The target was trigger factor from Neisseriaceae.

Target sequence: MNKPWAFNDLHGFKDFVVFVQLCAPNNFPVYEDEPPEYRWTFEKAFHDLRLGLDMAVEEKGAKPVFEQCKQLVDKAYQHYEAGEEDEGWYTLEEVHKLLKKVRTQ

Starting nanobody, numbered sequentially along the chain: QGQLVESGGGLVQPGGSLRLSCADAGSMFFMYAIAWYRQAPGKERELVARITPTGYIKYADFVKGRFTISRDNAKSTLYLQMNSLKPEDTAMYYCAREFSNKRIDYTYWGQGTRVTVSA

In silico complex, binder last:
Amino acid sequence: MNKPWAFNDLHGFKDFVVFVQLCAPNNFPVYEDEPPEYRWTFEKAFHDLRLGLDMAVEEKGAKPVFEQCKQLVDKAYQHYEAGEEDEGWYTLEEVHKLLKKVRTQ
Amino acid sequence: QGQLVESGGGLVQPGGSLRLSCADAGSMFFMYAIAWYRQAPGKERELVARITPTGYIKYADFVKGRFTISRDNAKSTLYLQMNSLKPEDTAMYYCAREFSNKRIDYTYWGQGTRVTVSA
């Protein structure tokens, strides 16, 4: 399993969901001289969202909340692809709210 | 005050070394580019080195292999190893947390640590 770029545990993953909300679909940060292979894309961000849910299962065990979040991530992806940016945002907000209910101790 | 605290500055002879540290007490360290800047008396603040969230590193041309930036994500800490120091490296060194996209251009500055290189 590839490692996500920006986080390594559930705590960091919750913050990454907010990062995707701020940047999707096409406002990911760009830094001077950074080559394209180092840049976030919509596809990479959603790849890492799905990896983050797999890491959450590894950290906390399988739970219905993580399956709900997987379905919501796929739903958000479809909204953004259809140009429905507000719906994508609200769908990821639901993911974030569900994840916040999971303790990270 | 804020969430960035630099340390490791001091007085050193030419040819010497220093290791600067920047501790980020904030919760979103992984989301930002983190950079070292410097400002010498009478000069503009200039980039020394930047490491982006995805690990791309840029050094200013004047570094010429003498400095190495690194980050320890487990400790939320950025480092600058400075070797072969020269008098022209004398400056205040600042850590910065950066985020920039089409809508947001954000920089948060530390308070700086002084480096003096003189005989």
């Amino acid at each position: 399993m590839n490692k996500p770029w920006a986080f390594n545990d559930l705590h960091g993953f919750k913050d990454f969901v907010v990062f995707v909300q701020l940047c999707a679909p096409n406002n990911f940060p760009v830094y001077e001289d950074e080559p394209p292979e180092y840049r976030w894309t919509f596809e990479k961000a959603f790849h890492d969202l799905r990896l983050g849910l797999d890491m959450a299962v590894e950290e906390k065990g399988a739970k219905p909340v993580f399956e709900q979040c997987k379905q919501l991530v796929d739903k958000a992806y479809q909204h953004y692809e259809a140009g429905e940016e507000d719906e994508g945002w609200y769908t990821l907000e639901e993911v974030h709210k569900l994840l916040k209910k999971v303790r990270t101790q | 005050q804020g969430q960035l605290v630099e340390s490791g500055g001091g007085l050193v002879q030419p040819g010497g070394s220093l290791r600067l540290s920047c501790a980020d007490a904030g919760s979103m360290f992984f989301m930002y580019a983190i950079a070292w800047y410097r400002q010498a008396p009478g000069k503009e603040r200039e980039l020394v080195a930047r490491i982006t969230p995805t690990g791309y590193i840029k050094y200013a041309d004047f570094v010429k292999g003498r400095f190495t930036i690194s980050r320890d994500n487990a400790k939320s800490t950025l480092y600058l190893q400075m070797n072969s120091l020269k008098p022209e490296d004398t400056a205040m060194y600042y850590c910065a947390r950066e985020f920039s996209n089409k809508r947001i251009d954000y920089t948060y500055w530390g308070q700086g640590t002084r480096v003096t290189v003189s005989a």

All structures and binding effects were predicted by computation, and none was measured experimentally.

Round 1 introduced Lys58Tyr and Glu98Ile into the nanobody. Lys58 had formed salt bridges with target Glu32 and Asp33, while the Glu98 backbone hydrogen-bonded to target Tyr31. The pair was predicted to be tolerated without benefit, so the parent was kept. Tyr58 only grazed target Asp33 and Ile98 preserved the backbone bond, suggesting that neither original charge was essential.

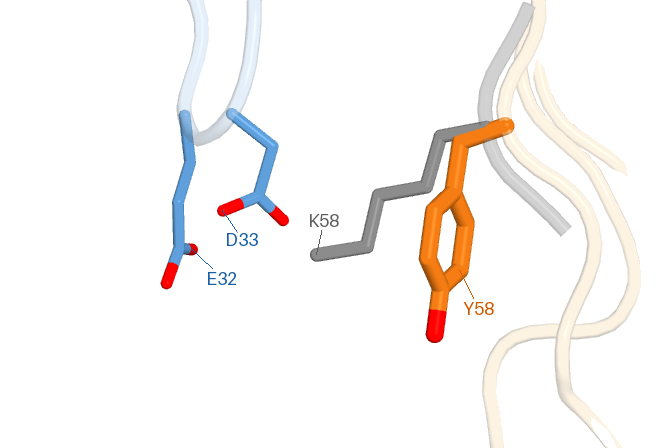
Lys58Tyr beside target Glu32 and Asp33, with the old side chain gray, the new one orange and target residues blue. Only one of the repeated predictions is pictured each time, with dashes for its possible hydrogen bonds; the text counts only contacts that most of the models share.

Round 2 combined Thr52Asn with Glu98Trp. Thr52 had rested against target Tyr31 and Glu34, hydrogen-bonding to the latter, and Glu98 also engaged Tyr31. The calculation disfavored the variant. Asn52 kept its hydrogen bond but no longer packed against Glu34. Trp98 traded its backbone bond for packing on Tyr31, and binder Ser100 lost its backbone pairing with target Val30. The bulky indole may have displaced the CDR3 loop.

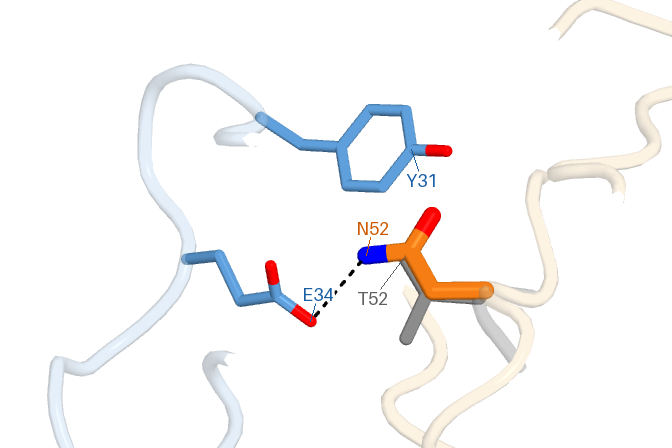
Thr52Asn with target Tyr31 and Glu34.

Round 3 tested Thr54Arg and Tyr56Asp in CDR2. Thr54 had contacted target Trp5, Tyr38 and Trp40, with hydrogen bonds to Glu34 and the Tyr38 backbone; Tyr56 had covered target Asp33, Glu34, Pro35 and Tyr38. These edits were predicted to be damaging. Arg54 lacked the threonine's hydrogen bonds, and Asp56 packed only against Pro35 while bringing negative charge near Glu34. Repulsion and lost packing probably both contributed.

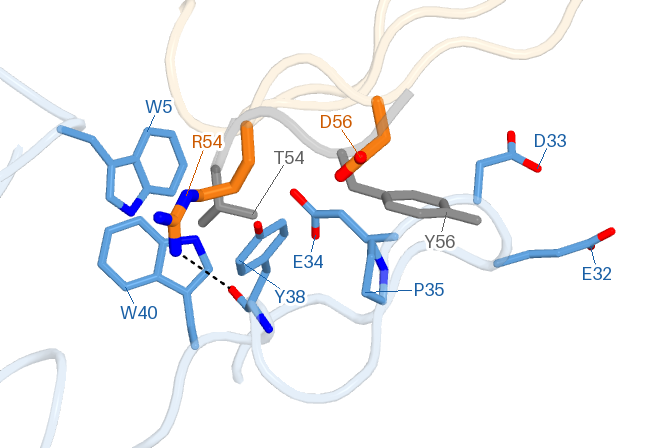
Thr54Arg and Tyr56Asp amid target Trp5, Glu34, Pro35, Tyr38 and Trp40.

In round 4, Met31Leu and Phe99Ile altered two residues that touched target Phe19, with Phe99 also reaching target Cys23 and Pro29. The pair was strongly disfavored by the calculation. No reliable binding pose emerged. Removing an aromatic ring from this hydrophobic patch was a plausible cause, although the edits were not separated.

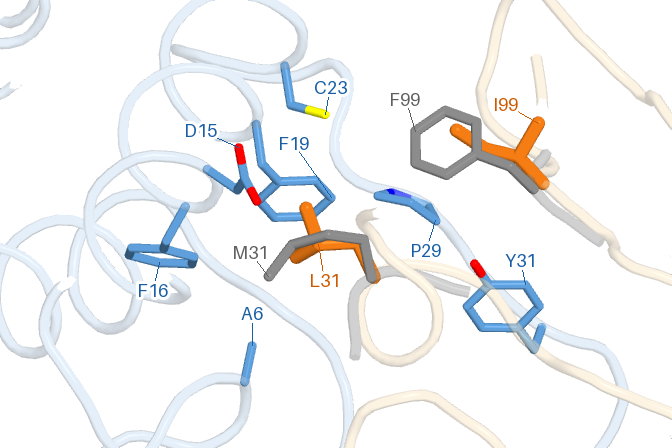
Met31Leu and Phe99Ile near target Phe16, Phe19, Cys23 and Pro29.

Round 5 made Phe30Lys and Tyr56Lys, replacing rings that lay against target Ala6 and the target's Asp33 to Tyr38 segment, respectively. The predicted effect was severely damaging. The nanobody could not be placed with confidence, perhaps because flexible, charged lysines substituted poorly for aromatic packing, even near acidic residues.

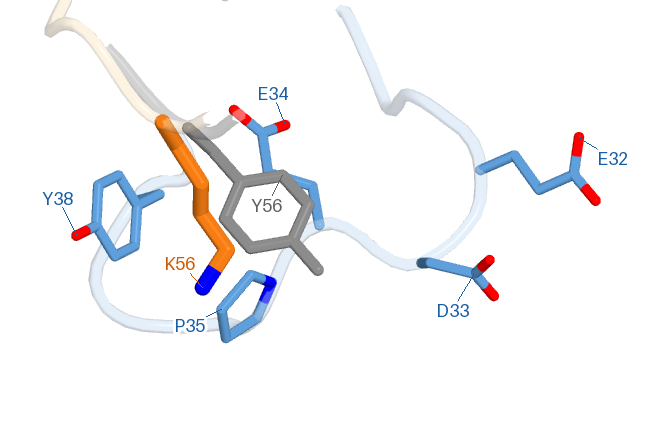
Tyr56Lys, overlaid on the parent's pose, with target Asp33, Glu34, Pro35 and Tyr38.

Round 6 paired Ile34Met with Ser100Lys. Binder Ile34 had no persistent target contact, whereas Ser100 made a backbone-to-backbone hydrogen bond with target Val30. The calculation favored this variant, which became the parent. Lys100 kept that bond and added packing against target Tyr31, as its long aliphatic stem allows. This may explain the gain, though Met34, still without steady contact, could have acted through the nanobody's fold.

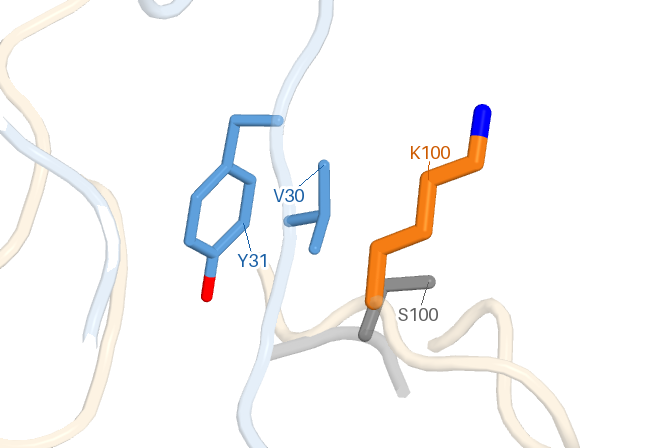
Ser100Lys with target Val30 and Tyr31.

The edits in round 7 were Thr52Tyr, at the contact with target Tyr31 and Glu34, and Phe99Tyr, at the contact with target Pro29. Together they were predicted to be damaging. Tyr99 stayed on Pro29 and Tyr52 gained a hydrogen bond to target Asp33, but binder Tyr56 lost Asp33 and Thr54 lost target Trp40. The large ring at position 52 may have crowded its neighbors.

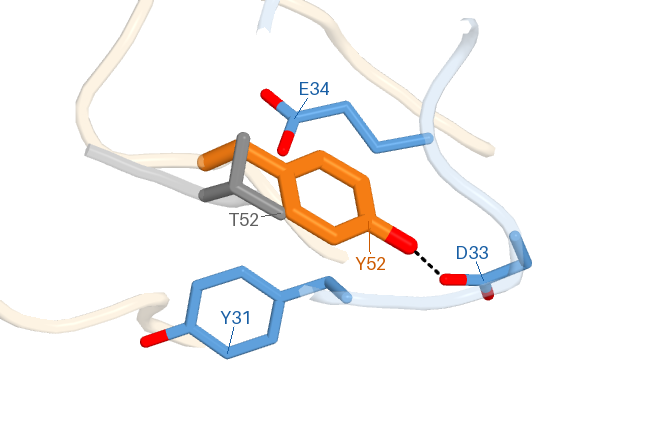
Thr52Tyr beside target Tyr31, Asp33 and Glu34.

Round 8 examined Asn101Thr and Lys102Arg. Asn101 had hydrogen-bonded to the backbone of target Asn27, and Lys102 to target Asn26 and Asn27. The calculation was essentially indifferent, and the parent stayed. Thr101 bonded to Asn27 and extended its packing to target Phe28 and Pro29, while Arg102 held only the Asn26 bond. Gains and losses may have cancelled.

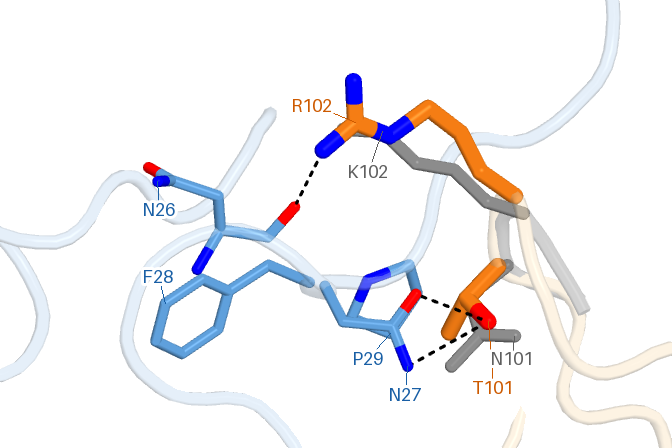
Asn101Thr and Lys102Arg along target Asn26, Asn27, Phe28 and Pro29.

Round 9 brought Arg50Lys and Asn101Lys. Arg50 had only brushed target Glu32, while Asn101 held the target Asn27 backbone. This combination was heavily disfavored by the calculation. Lys50 remained marginal; Lys101 touched Asn27 without a hydrogen bond, and binder Lys102 lost its bond to target Asn26. Weaker anchoring of CDR3 was a likely contributor, though a structural role for Arg50 could not be excluded.

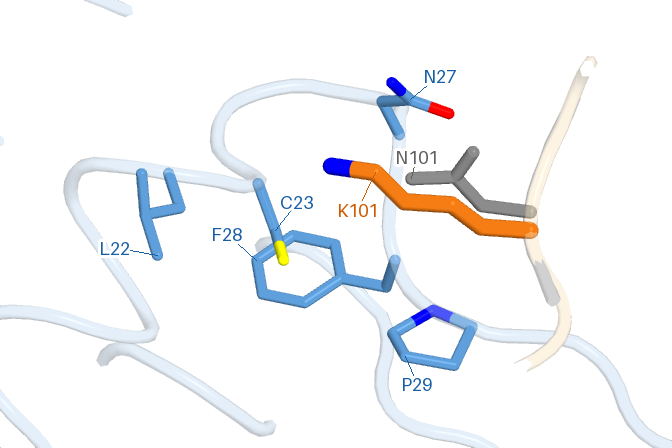
Asn101Lys with target Leu22, Cys23, Asn27, Phe28 and Pro29.

In round 10, Pro53Met replaced a contact with target Tyr31, and Arg103Asp a glancing one with target Asn27. The edits were predicted to be advantageous and were carried forward. Met53 reached target Phe19 and Trp40, Asp103 hydrogen-bonded to Asn27, and binder Phe99 regained Phe19. Either the added hydrophobic packing or the new polar contact could have supplied the benefit.

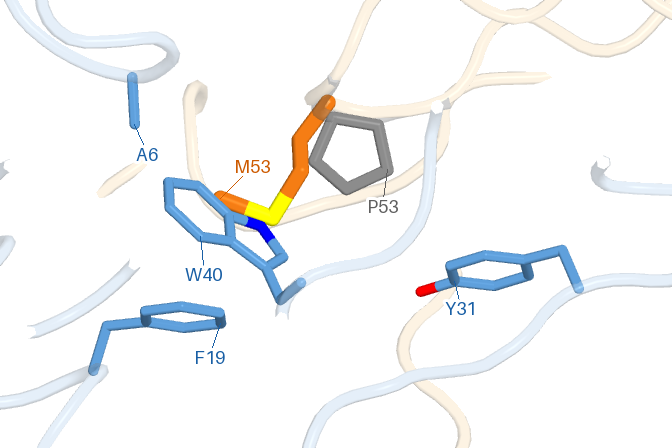
Pro53Met among target Ala6, Phe19, Tyr31 and Trp40.

Round 11 applied Tyr56Asn and Asp103Lys. Tyr56 still spanned target Asp33, Glu34, Pro35 and Tyr38, and Asp103 was bonded to target Asn27. The calculation strongly disfavored the result. Asn56 retained only Glu34 and Tyr38, Lys103 touched Asn27 without bonding, and binder Lys102 also lost its bond there. Both CDR2 and CDR3 had probably loosened their hold.

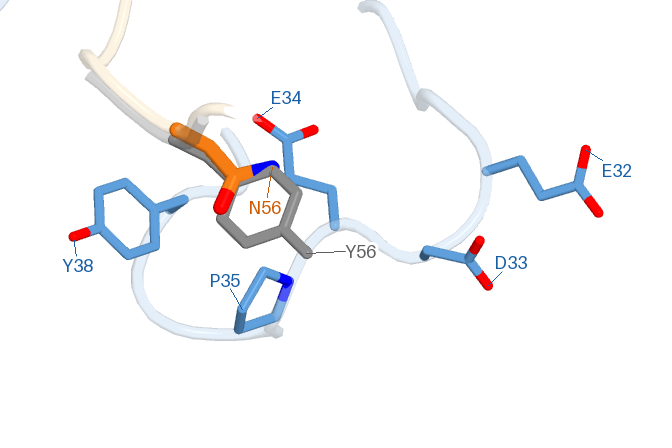
Tyr56Asn beside target Asp33, Glu34, Pro35 and Tyr38.

Round 12 joined Arg50Pro, at a faint contact with target Tyr31, to Tyr56Arg, on the target's Asp33 to Tyr38 segment. The pair was predicted to be highly damaging. Without a dependable pose, contacts could not explain the result. Proline may have distorted the strand leading into CDR2, and the tyrosine's packing may again have been missed.

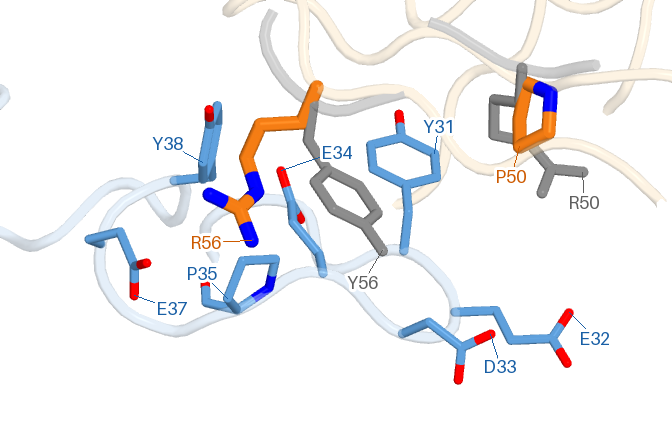
Tyr56Arg and Arg50Pro, superposed on the parent's pose, near target Tyr31, Asp33, Glu34, Pro35 and Tyr38.

Round 13 combined Phe30Lys and Glu98Trp. In this parent, Phe30 lay against target Ala6, Asp15, Phe16 and Phe19, and the Glu98 backbone bonded to target Tyr31. The variant was disfavored by the calculation. Lys30 kept Ala6 and hydrogen-bonded to target Asn8 but left the helix bearing Phe16 and Phe19. Trp98 retained its bond and added packing on Tyr31, making lost hydrophobic contact at position 30 the more evident explanation.

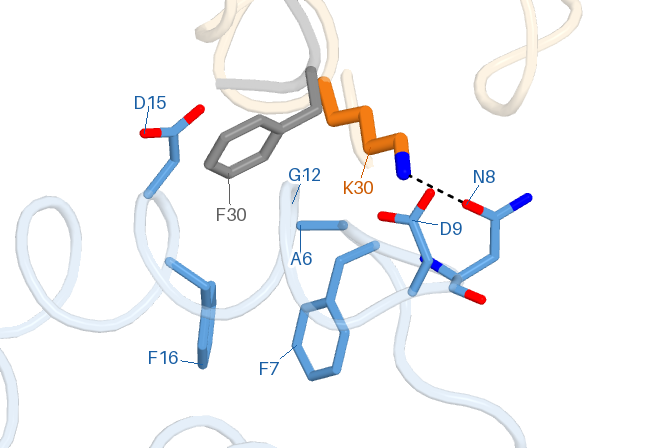
Phe30Lys with target Ala6, Asn8, Asp15 and Phe16.

Round 14 tested Met53Glu and Glu98Ser, where Met53 had packed against target Phe19 and Trp40 and Glu98 had bonded to target Tyr31. The edits were predicted to be tolerated but were not adopted. Both new residues merely skimmed the target, and binder Lys100 lost its bond to target Val30. These losses did not explain the neutral outcome, which cautioned against crediting methionine packing alone for round 10.

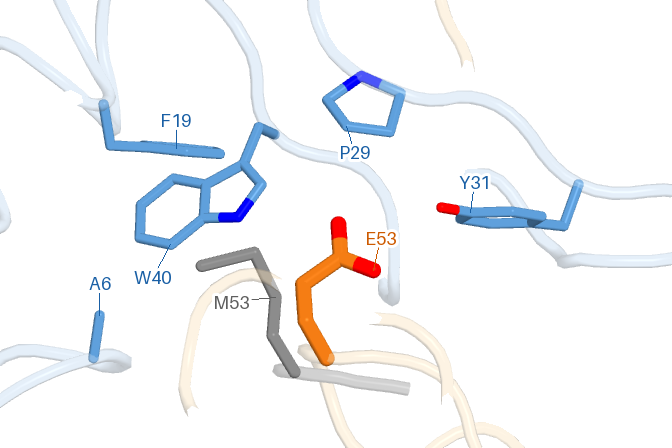
Met53Glu near target Phe19, Pro29, Tyr31 and Trp40.

Round 15 introduced Phe30Met and Thr52Leu. Phe30 had contacted target Ala6, Asp15, Phe16 and Phe19, while Thr52 touched target Tyr31 and hydrogen-bonded to Glu34. Favored by the calculation, the variant became the parent. Met30 kept all of its predecessor's partners except Phe19, and Leu52 packed against both Tyr31 and Glu34. The hydrogen bonds from binder positions 52 and 54 disappeared, so nonpolar fit apparently outweighed them.

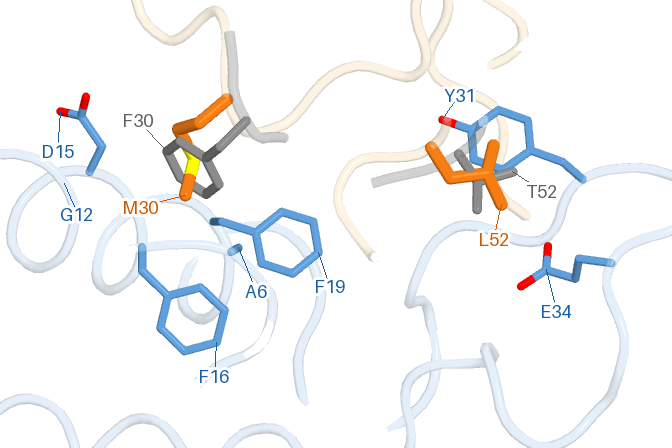
Phe30Met and Thr52Leu with target Ala6, Asp15, Phe16, Phe19, Tyr31 and Glu34.

Round 16 made Met31Ile and Asn101Gln. Met31 had rested on target Phe19 and Leu22, and Asn101 had bonded to the target Asn27 backbone. The pair was predicted to be advantageous and was retained. Ile31 kept only Phe19, while Gln101 hydrogen-bonded to the backbones of both Leu22 and Asn27. Glutamine's extra methylene plausibly allowed this bridge, although new packing by binder Met30, Arg50 and Met53 may also have helped.

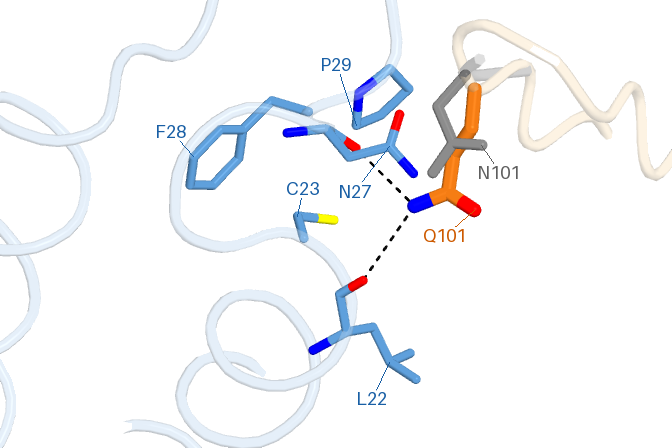
Asn101Gln beside target Leu22, Cys23, Asn27, Phe28 and Pro29.

The round 16 design was the best overall and was strongly favored by the calculation over the start, with a confidently predicted interface. It carried Phe30Met, Met31Ile, Ile34Met, Thr52Leu, Pro53Met, Ser100Lys, Asn101Gln and Arg103Asp.

Final sequence: QGQLVESGGGLVQPGGSLRLSCADAGSMFMIYAMAWYRQAPGKERELVARILMTGYIKYADFVKGRFTISRDNAKSTLYLQMNSLKPEDTAMYYCAREFKQKDIDYTYWGQGTRVTVSA

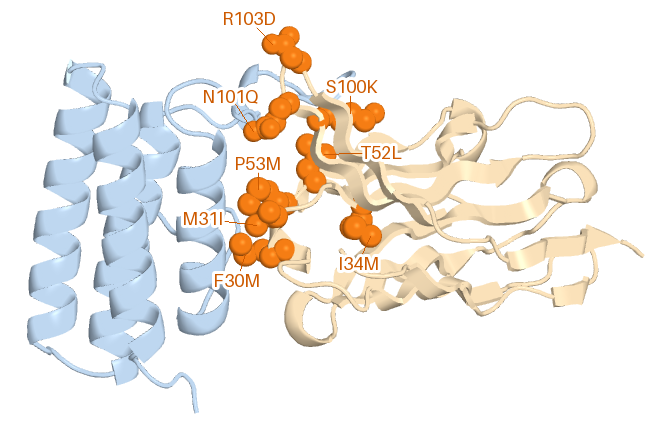
The final complex, with the target pale blue, the nanobody pale orange and side chains differing from the start as orange spheres.

Because edits came in pairs, preferences at single positions remained inferences. The predictions favored hydrophobic binder residues along the target helix around Phe16 and Phe19: Met30, Ile31, aromatic Phe99 and, less strictly, Met53. Against the target's Tyr31 to Tyr38 segment, they favored a medium-sized aliphatic residue at position 52 and tyrosine at 56, which was never replaced without a penalty. In CDR3, they favored Lys100, pairing with the target Val30 backbone while lying on Tyr31, and a neutral hydrogen-bonding residue such as glutamine at 101.

Disfavored variants carried lysine at binder position 30 or 101, asparagine or tyrosine at 52, tryptophan at 98, or replacements of Arg50 or Phe99. Despite the target's acidic loop, variants adding positive charge at 54 or 56 also fared poorly, and the Lys58 salt bridges appeared dispensable. Overall, the predictions favored well-fitted nonpolar packing and hydrogen bonds to the target backbone over charge matching.